The target is a bacterial YbaK/aminoacyl-tRNA synthetase-associated domain-containing protein.

Target sequence: MSDHPVFDVLCDLLTTSGARFRVLEHPAEGKSDVIAAIRGTRPEQGAKAMLCTFKDGGGSTALAVIPGHLKIDFRKVADAVGRRKATLAPPDVAATVTRCVMGAVPPFVFDGNVTLVVDPALVERNDEIAFNAGRLDRSVVLDSADYVRIARPLLADITRPEAADGDALAG

Starting minibinder: MEELARMLRRGKFTRKARIRAHNLAQSDRENAREVLRLLEELAERARRSGNEEIYEDARFLIRQVRALLASQ

The predicted pose of the binder on its target:
């Protein structure tokens, strides 16, 4: 009997893959800017996973993962996977594909029909990344090199410029 | 691979170059070995010239590529 099959599968995967990780227990929280303080990690270390659908994609999806302090650029997501129109998946599609409630989606794909696309800022200059691990009251803190090794993401520029507005407007 | 090697030997380590290096290293073990060699050369040049930004970016990617090679 497992109330949290994604959490269980993820922890098993990380353990059998020899990953360096730890599990944090905390009050349920799915908002990336709030959870960083609860975990005691920087927002930049937080992996914010969002399932995307494509208008021209015939049912294929991508899990787009970005640092918690940045915002997704859906045009860049579409470009990264060779599609034209990316949007956030409707909640019922996201729940079906990820088997997670909103805010609990880890930055891993377990279905070959989902492309994992990760912004390199997540794994640059962060020795560890942190994310909700298939449940809102459990986070995983995972070595960033082990994440790349195990999850095998497609790295691509998929974020909007950070909130330095003057610099962002210039380029 | 040829374009990446040229960029890295010139010390050009843009975000685009880092993405390309990572994706090539993931594609097969021989690419991973060559990418690692190029990154180690880049990191050493950056260390000697005091370019801390390039050195740190290279160091992280080197650690990732080494992990890929060790897992196979």
């Amino acid at each position: 009997m497992s109330d949290h099959p994604v959490f269980d599968v993820l922890c098993d995967l990380l353990t059998t893959s020899g990953a360096r990780f730890r599990v944090l227990e905390h009050p349920a929280e799915g908002k990336s800017d709030v959870i960083a303080a609860i975990r005691g990690t920087r927002p930049e270390q937080g992996a914010k996973a969002m399932l995307c659908t494509f208008k021209d994609g015939g049912g294929s999806t991508a899990l787009a993962v970005i640092p918690g302090h940045l915002k997704i650029d859906f045009r860049k997501v579409a470009d990264a996977v060779g599609r034209r129109k990316a949007t956030l998946a409707p909640p019922d599609v996201a729940a079906t594909v990820t088997r997670c409630v909103m805010g609990a989606v880890p930055p891993f794909v377990f279905d070959g029909n989902v492309t994992l696309v990760v912004d390199p800022a997540l794994v640059e200059r962060n020795d560890e990344i942190a994310f909700n691990a298939g449940r809102l009251d459990r986070s995983v803190v995972l070595d960033s090199a082990d994440y790349v090794r195990i999850a095998r993401p497609l790295l691509a520029d998929i974020t909007r410029p950070e909130a330095a507005d003057g610099d962002a407007l210039a380029g | 691979m040829e374009e990446l090697a040229r960029m890295l030997r010139r010390g050009k380590f843009t975000r685009k170059a880092r993405i390309r290096a990572h994706n090539l290293a993931q594609s097969d073990r021989e690419n991973a070995r060559e990418v690692l060699r190029l990154l180690e050369e880049l990191a050493e040049r950056a260390r000697r010239s005091g370019n801390e930004e390039i050195y740190e970016d290279a160091r992280f990617l080197i650690r990732q590529v080494r992990a890929l090679l060790a897992s196979q």

Every structure and binding outcome here is computed, not measured.

Which direction does predicted binding move with H22F?

Result: Downward. On the binder's second helix, H22 hydrogen-bonds to the backbone of target P153 and rests against L155. Phenylalanine keeps a ring but cannot form that bond, which may be why no reliable binding pose emerges. The starting sequence remains the working design, the one to which mutations are added.

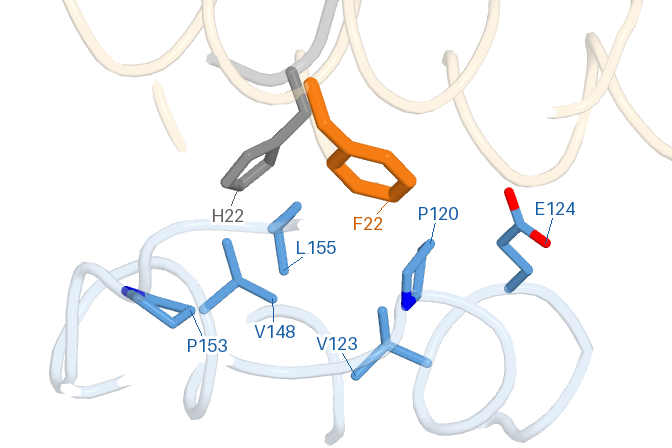
H22F near target V148, P153 and L155, with the old side chain gray, the new one orange and target residues blue. Throughout, dashed lines are the polar contacts of just the one model drawn; the description keeps to bonds found in a majority of the models.

How is the computed thermodynamic favourability of binding affected by R18K+D57S?

Result: It goes down sharply. Binder R18, on the second helix, forms a salt bridge with target E124, while D57, on the fourth, forms one with target R125. Lysine has less reach than arginine and serine has no charge, so either could be at fault. The complex becomes uncertain, and neither mutation is kept.

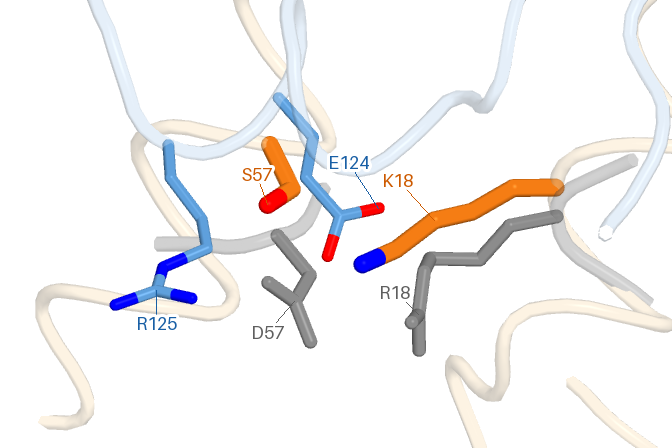
R18K+D57S beside target E124 and R125.

Does predicted binding survive H22Y intact?

Result: No, it weakens. Tyrosine preserves the histidine's contacts with target P153 and L155 and also packs against V148. Elsewhere, however, binder R63 loses its hydrogen bond to the backbone of target D127. The larger ring may shift the binder slightly, though the local contacts alone do not explain the decline. H22 stays.

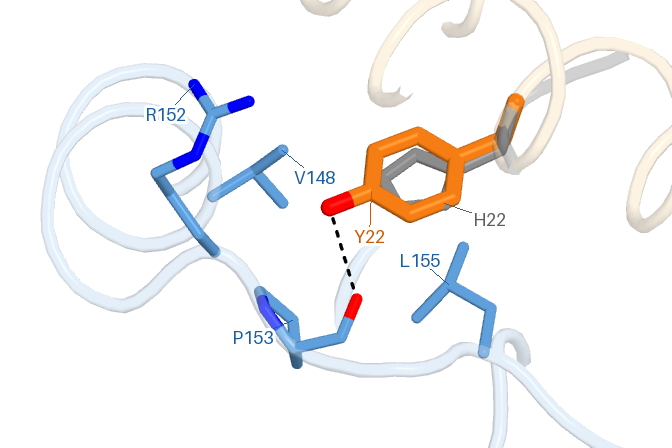
H22Y among target V148, R152, P153 and L155.

Which way does modelled binding move with L68F?

Result: Steeply downward. Late in the binder's fourth helix, L68 only grazes target V148, R149 and R152. With phenylalanine, the binder has no dependable placement. A bulky, rigid ring may crowd this edge of the interface or disturb the binder's own packing, and the leucine is retained.

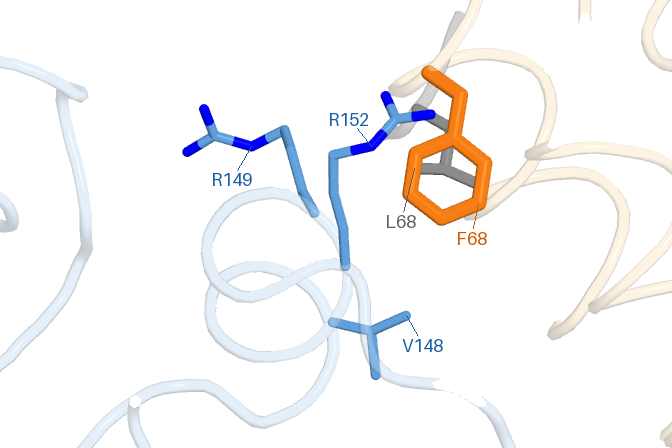
L68F facing target V148, R149 and R152.

How does E56K affect the predicted favourability of binding?

Result: It goes down. Binder E56, on the fourth helix, lies against target R125, whereas lysine hardly reaches it, plausibly because like charges repel. Binder F60 gains contact with target E124, but E53 loses its backbone hydrogen bond to R125, and R63 its hydrogen bonds to target D127 and S144. The working design is unchanged.

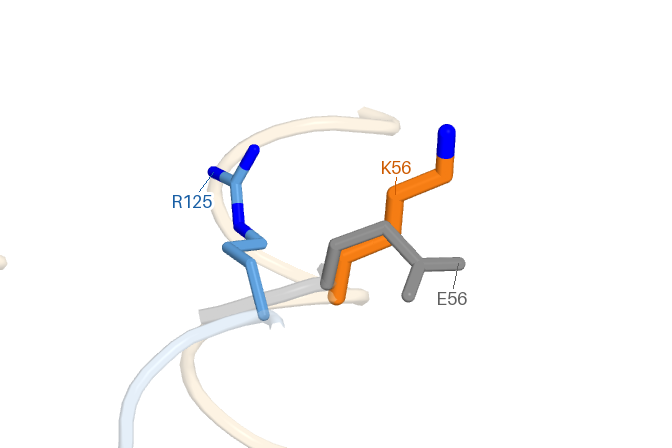
E56K next to target R125.

Is binding predicted to survive R63V+L68I intact?

Result: No, it weakens greatly. From the fourth helix, binder R63 forms salt bridges with target D127 and D143, hydrogen-bonds to S144 and the D127 backbone, and packs on A145. Valine can supply none of the polar interactions. Isoleucine also changes the shape presented near target V148, so the failure to dock convincingly cannot be assigned to one mutation. Both are dropped.

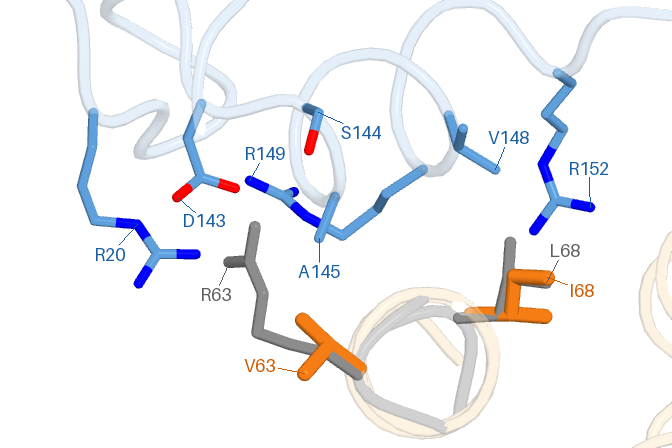
R63V+L68I laid onto the earlier pose, near target D143, S144, A145, V148, R149 and R152.

Which direction does computed binding take with R15F?

Result: Far downward. Binder R15, on the second helix, pairs its charge with target D119 and D157 and packs against P120. Phenylalanine might suit the proline, but offers the acids no counter-charge. No trustworthy complex is found, and R15 stays.

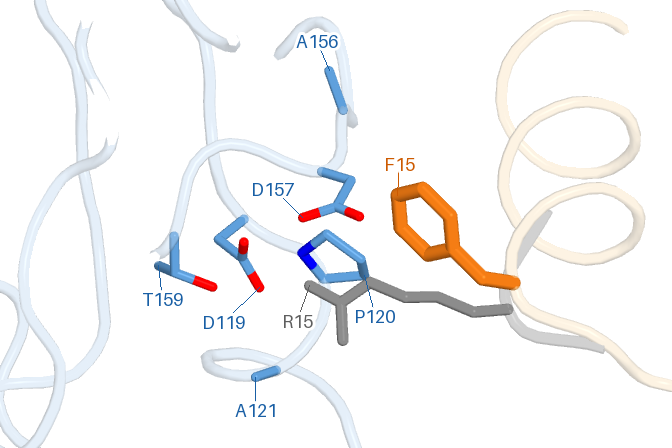
R15F laid onto the earlier pose, near target D119, P120 and D157.

How does the modelled favourability of binding respond to R15Q?

Result: It falls a long way. Glutamine can donate hydrogen bonds, but is neutral and shorter than arginine, and the pose is again unresolved. Taken with R15F, this suggests that target D119 and D157 call for a long, positive side chain. The mutation is discarded.

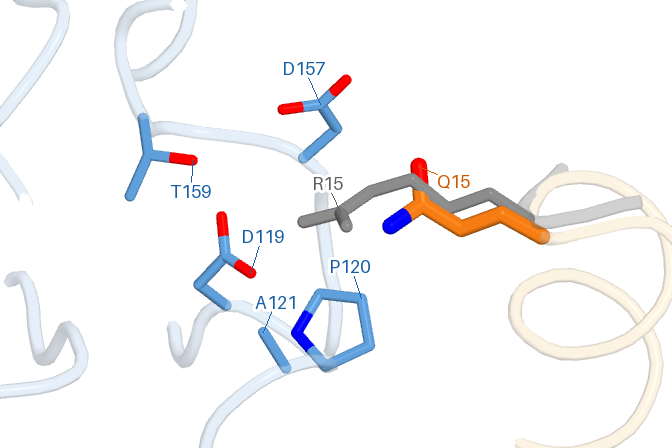
R15Q beside target D119, P120 and D157.

Does predicted binding come through I19E intact?

Result: No, it is much weaker. Binder I19, a helical turn beyond R15, sits against the nonpolar target residues P120 and A156. Glutamate would bury a charge there, close to the acidic D157, a likely reason that no convincing pose remains. The working design keeps isoleucine.

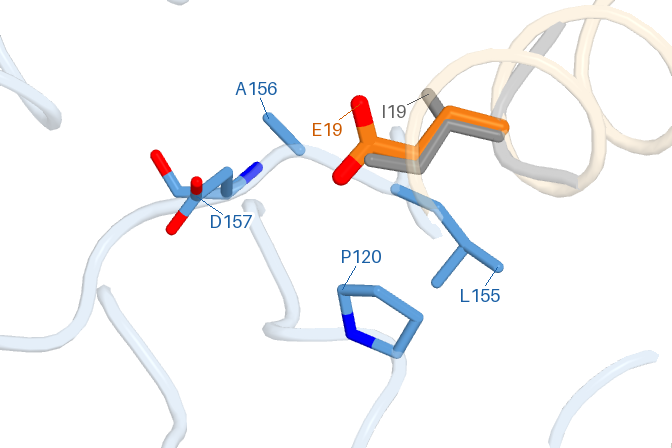
I19E laid onto the earlier pose, among target P120, L155, A156 and D157.

Which direction is binding predicted to move with D57N?

Result: Downward. Binder D57 bridges to target R125 but also lies near the like-charged E124. Asparagine, similar in size, removes both attraction and repulsion, and the binder's placement becomes doubtful. The attraction seems to matter more, and D57 stays.

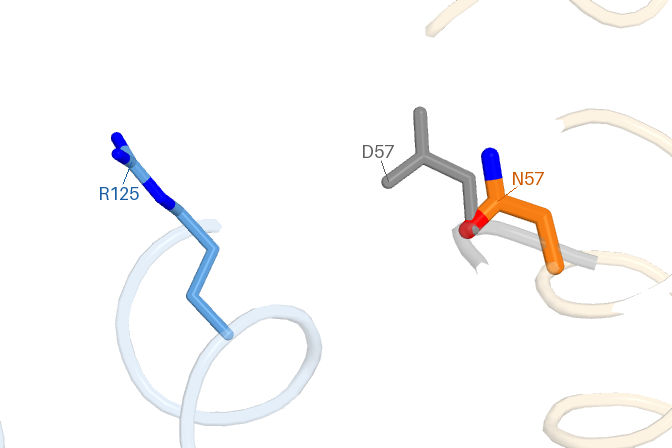
D57N next to target R125.

How is the computed favourability of binding affected by N23D?

Result: It goes down. On the second helix, binder N23 hydrogen-bonds to the backbone of target L155. With aspartate, the binder adopts a different pose in which this residue has no consistent partner. Losing the amide's hydrogen-bond donor is a plausible cause, and the mutation is not kept.

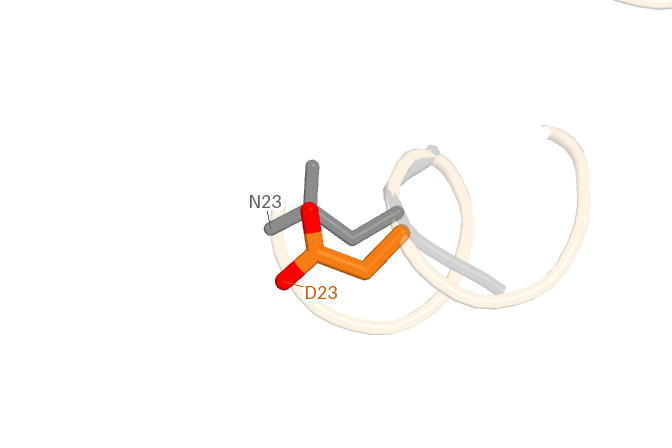
N23D with the old binder laid onto the new pose, where no target residue is close enough to be drawn.

Does modelled binding survive R63N intact?

Result: No, it weakens severely. Asparagine is polar, but lacks the charge and probably the length with which the binder's arginine engages target D127 and D143. The prediction settles on no clear arrangement, so R63 remains.

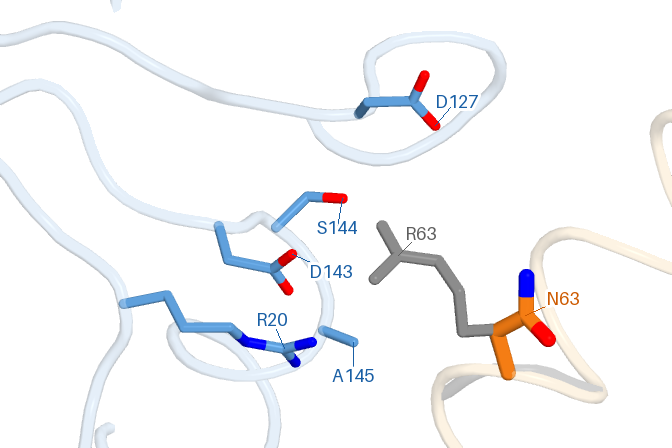
R63N laid onto the earlier pose, near target D127, D143, S144 and A145.

Where does predicted binding go with R18A+E53D?

Result: Sharply downward. Alanine removes binder R18's salt bridge to target E124. On the fourth helix, binder E53 holds target R125 through a salt bridge and a backbone hydrogen bond, and aspartate keeps the charge with less reach. The docking is unreliable, the separate effects are unknown, and neither mutation is adopted.

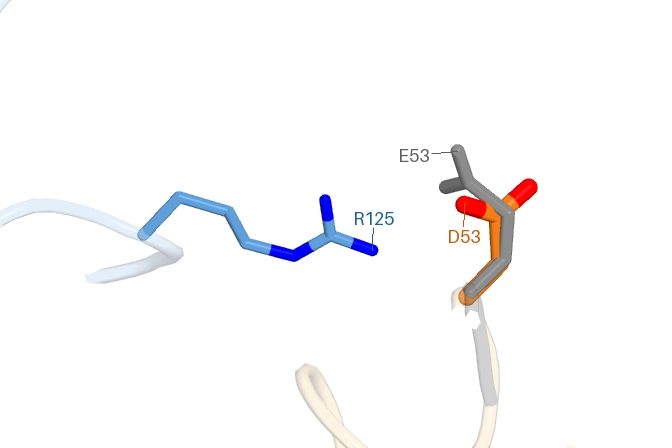
E53D laid onto the earlier pose, beside target R125.

How is the predicted thermodynamic favourability of binding affected by Q64N?

Result: It goes up greatly. Binder Q64, on the fourth helix, hydrogen-bonds to the backbone of target V123 and packs against A145 and V148. Asparagine retains only the V148 contact, and binder R63 loses its salt bridge to target D127. In exchange, binder L68 now packs on V148 and Q26 gains a hydrogen bond to the backbone of target R152. The shorter side chain may let the binder settle closer, although the contacts do not fully explain so large a gain. Q64N enters the working design.

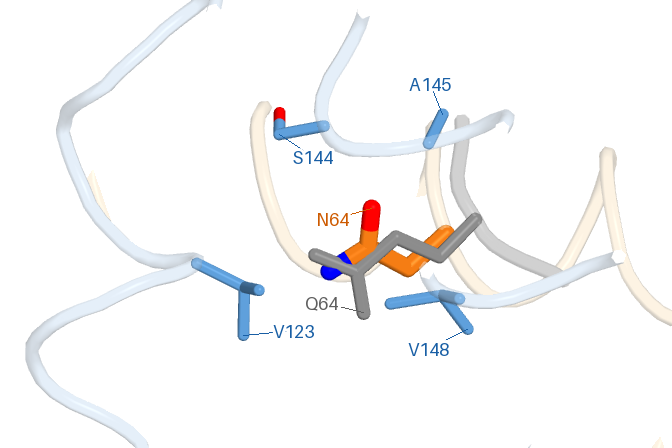
Q64N among target V123, S144, A145 and V148.

Does computed binding survive the addition of N23S intact?

Result: No, it falls far below that of the new working design. Serine can donate a hydrogen bond but may be too short to replace the asparagine's link to the target L155 backbone, and no credible pose appears. Together with N23D, this points to a need for both reach and a donor. N23 stays.

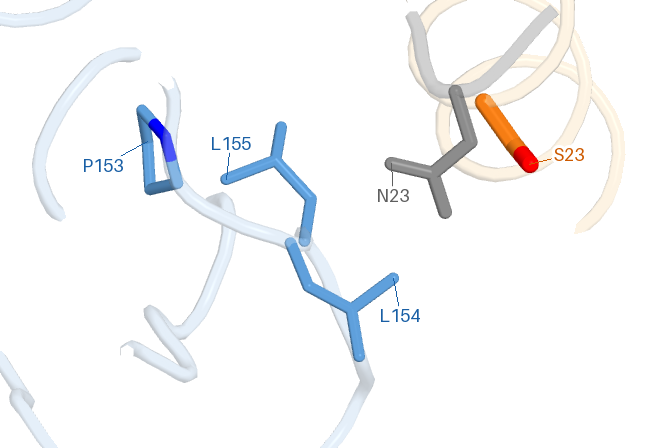
N23S laid onto the earlier pose, near target P153, L154 and L155.

Which direction does modelled binding move with R15H+R18Y?

Result: Steeply downward. The binder's arginines pair with target D119 and D157 from position 15, and with E124 from position 18. Histidine is mostly neutral and tyrosine uncharged, so those salt bridges are presumably lost, and the complex is left in doubt. Neither mutation can be singled out, and both are dropped.

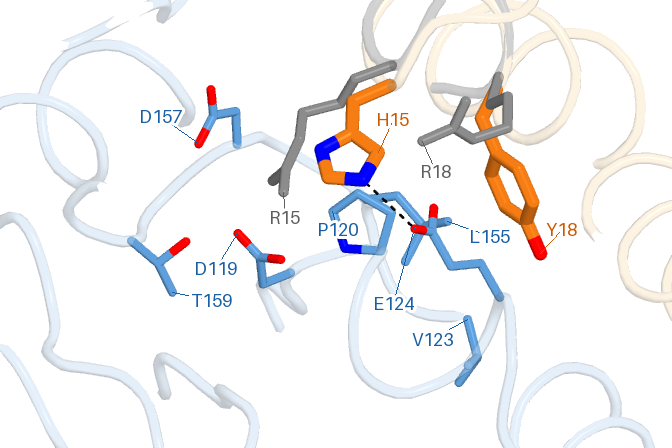
R15H+R18Y near target D119, P120, E124 and D157.

How does T14D+Q26R affect the computed favourability of binding?

Result: It goes up. Binder position 14, in a loop, has no lasting target contact before or after. On the second helix, R26 keeps the glutamine's hydrogen bonds with target R152, gives up the one to P153, and packs on P153 and L154 instead of R152. Its long side chain may suit lying along this loop.

Elsewhere, binder N23 gains contact with target L154, R63 regains its salt bridge to D127, and N64 bonds to the V123 backbone. Binder R15 loses its bridge to target D157, and R18 and H22 lose some packing. Neither mutation is tested alone, so the credit goes to the pair, which joins the working design.

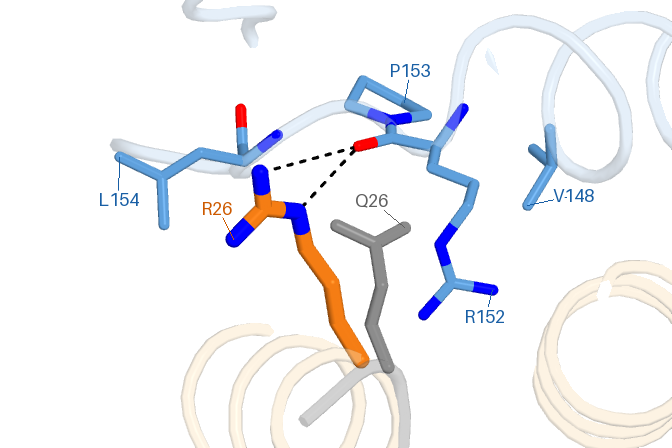
Q26R beside target V148, R152, P153 and L154.

Does predicted binding survive R63K intact?

Result: Yes, essentially intact. Lysine maintains the salt bridge to target D127, though not the arginine's packing on A145. Set against R63N in the starting design, this suggests that a long, positive side chain is the main requirement. With no clear gain, the working design keeps R63.

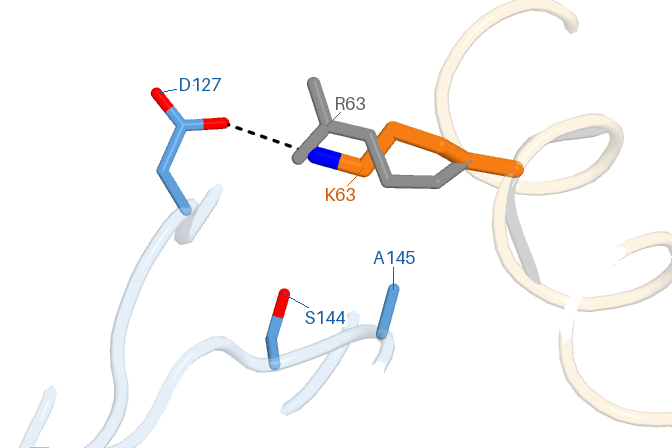
R63K near target D127, S144 and A145.

The best design overall carries T14D+Q26R+Q64N. It is predicted to bind far better than the starting sequence, with a confidently modelled interface.

Final sequence: MEELARMLRRGKFDRKARIRAHNLARSDRENAREVLRLLEELAERARRSGNEEIYEDARFLIRNVRALLASQ

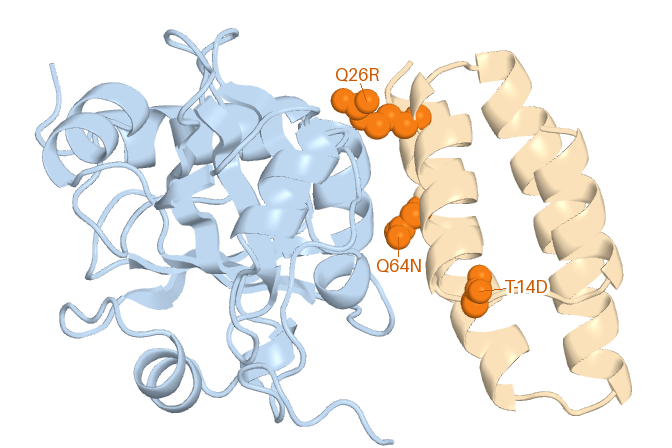
The final complex, with the target pale blue, the binder pale orange and side chains that differ from the start as orange spheres.

For this target, the predictions favor a binder whose second and fourth helices match its charges. That means arginine at binder position 15 for target D119, arginine or lysine at 63 for D127, and probably arginine at 18 for E124, though that position changes only alongside others. Target R125 is best met by the acidic E53, E56 and D57, with binder F60 packed against it.

Along the target loop from R152 to A156, the predictions favor hydrogen bonds to the backbone from binder H22, N23 and R26, the last introduced together with D14. The nonpolar I19 covers target P120 and A156, while the compact N64 and the aliphatic L68 fit against V148.

The changes to avoid, by these predictions, are removing the charge at binder positions 15, 57 or 63, putting an acid at 19 or 23, shortening 23, placing a positive charge at 56, and using larger aromatic rings at 22 or phenylalanine at 68.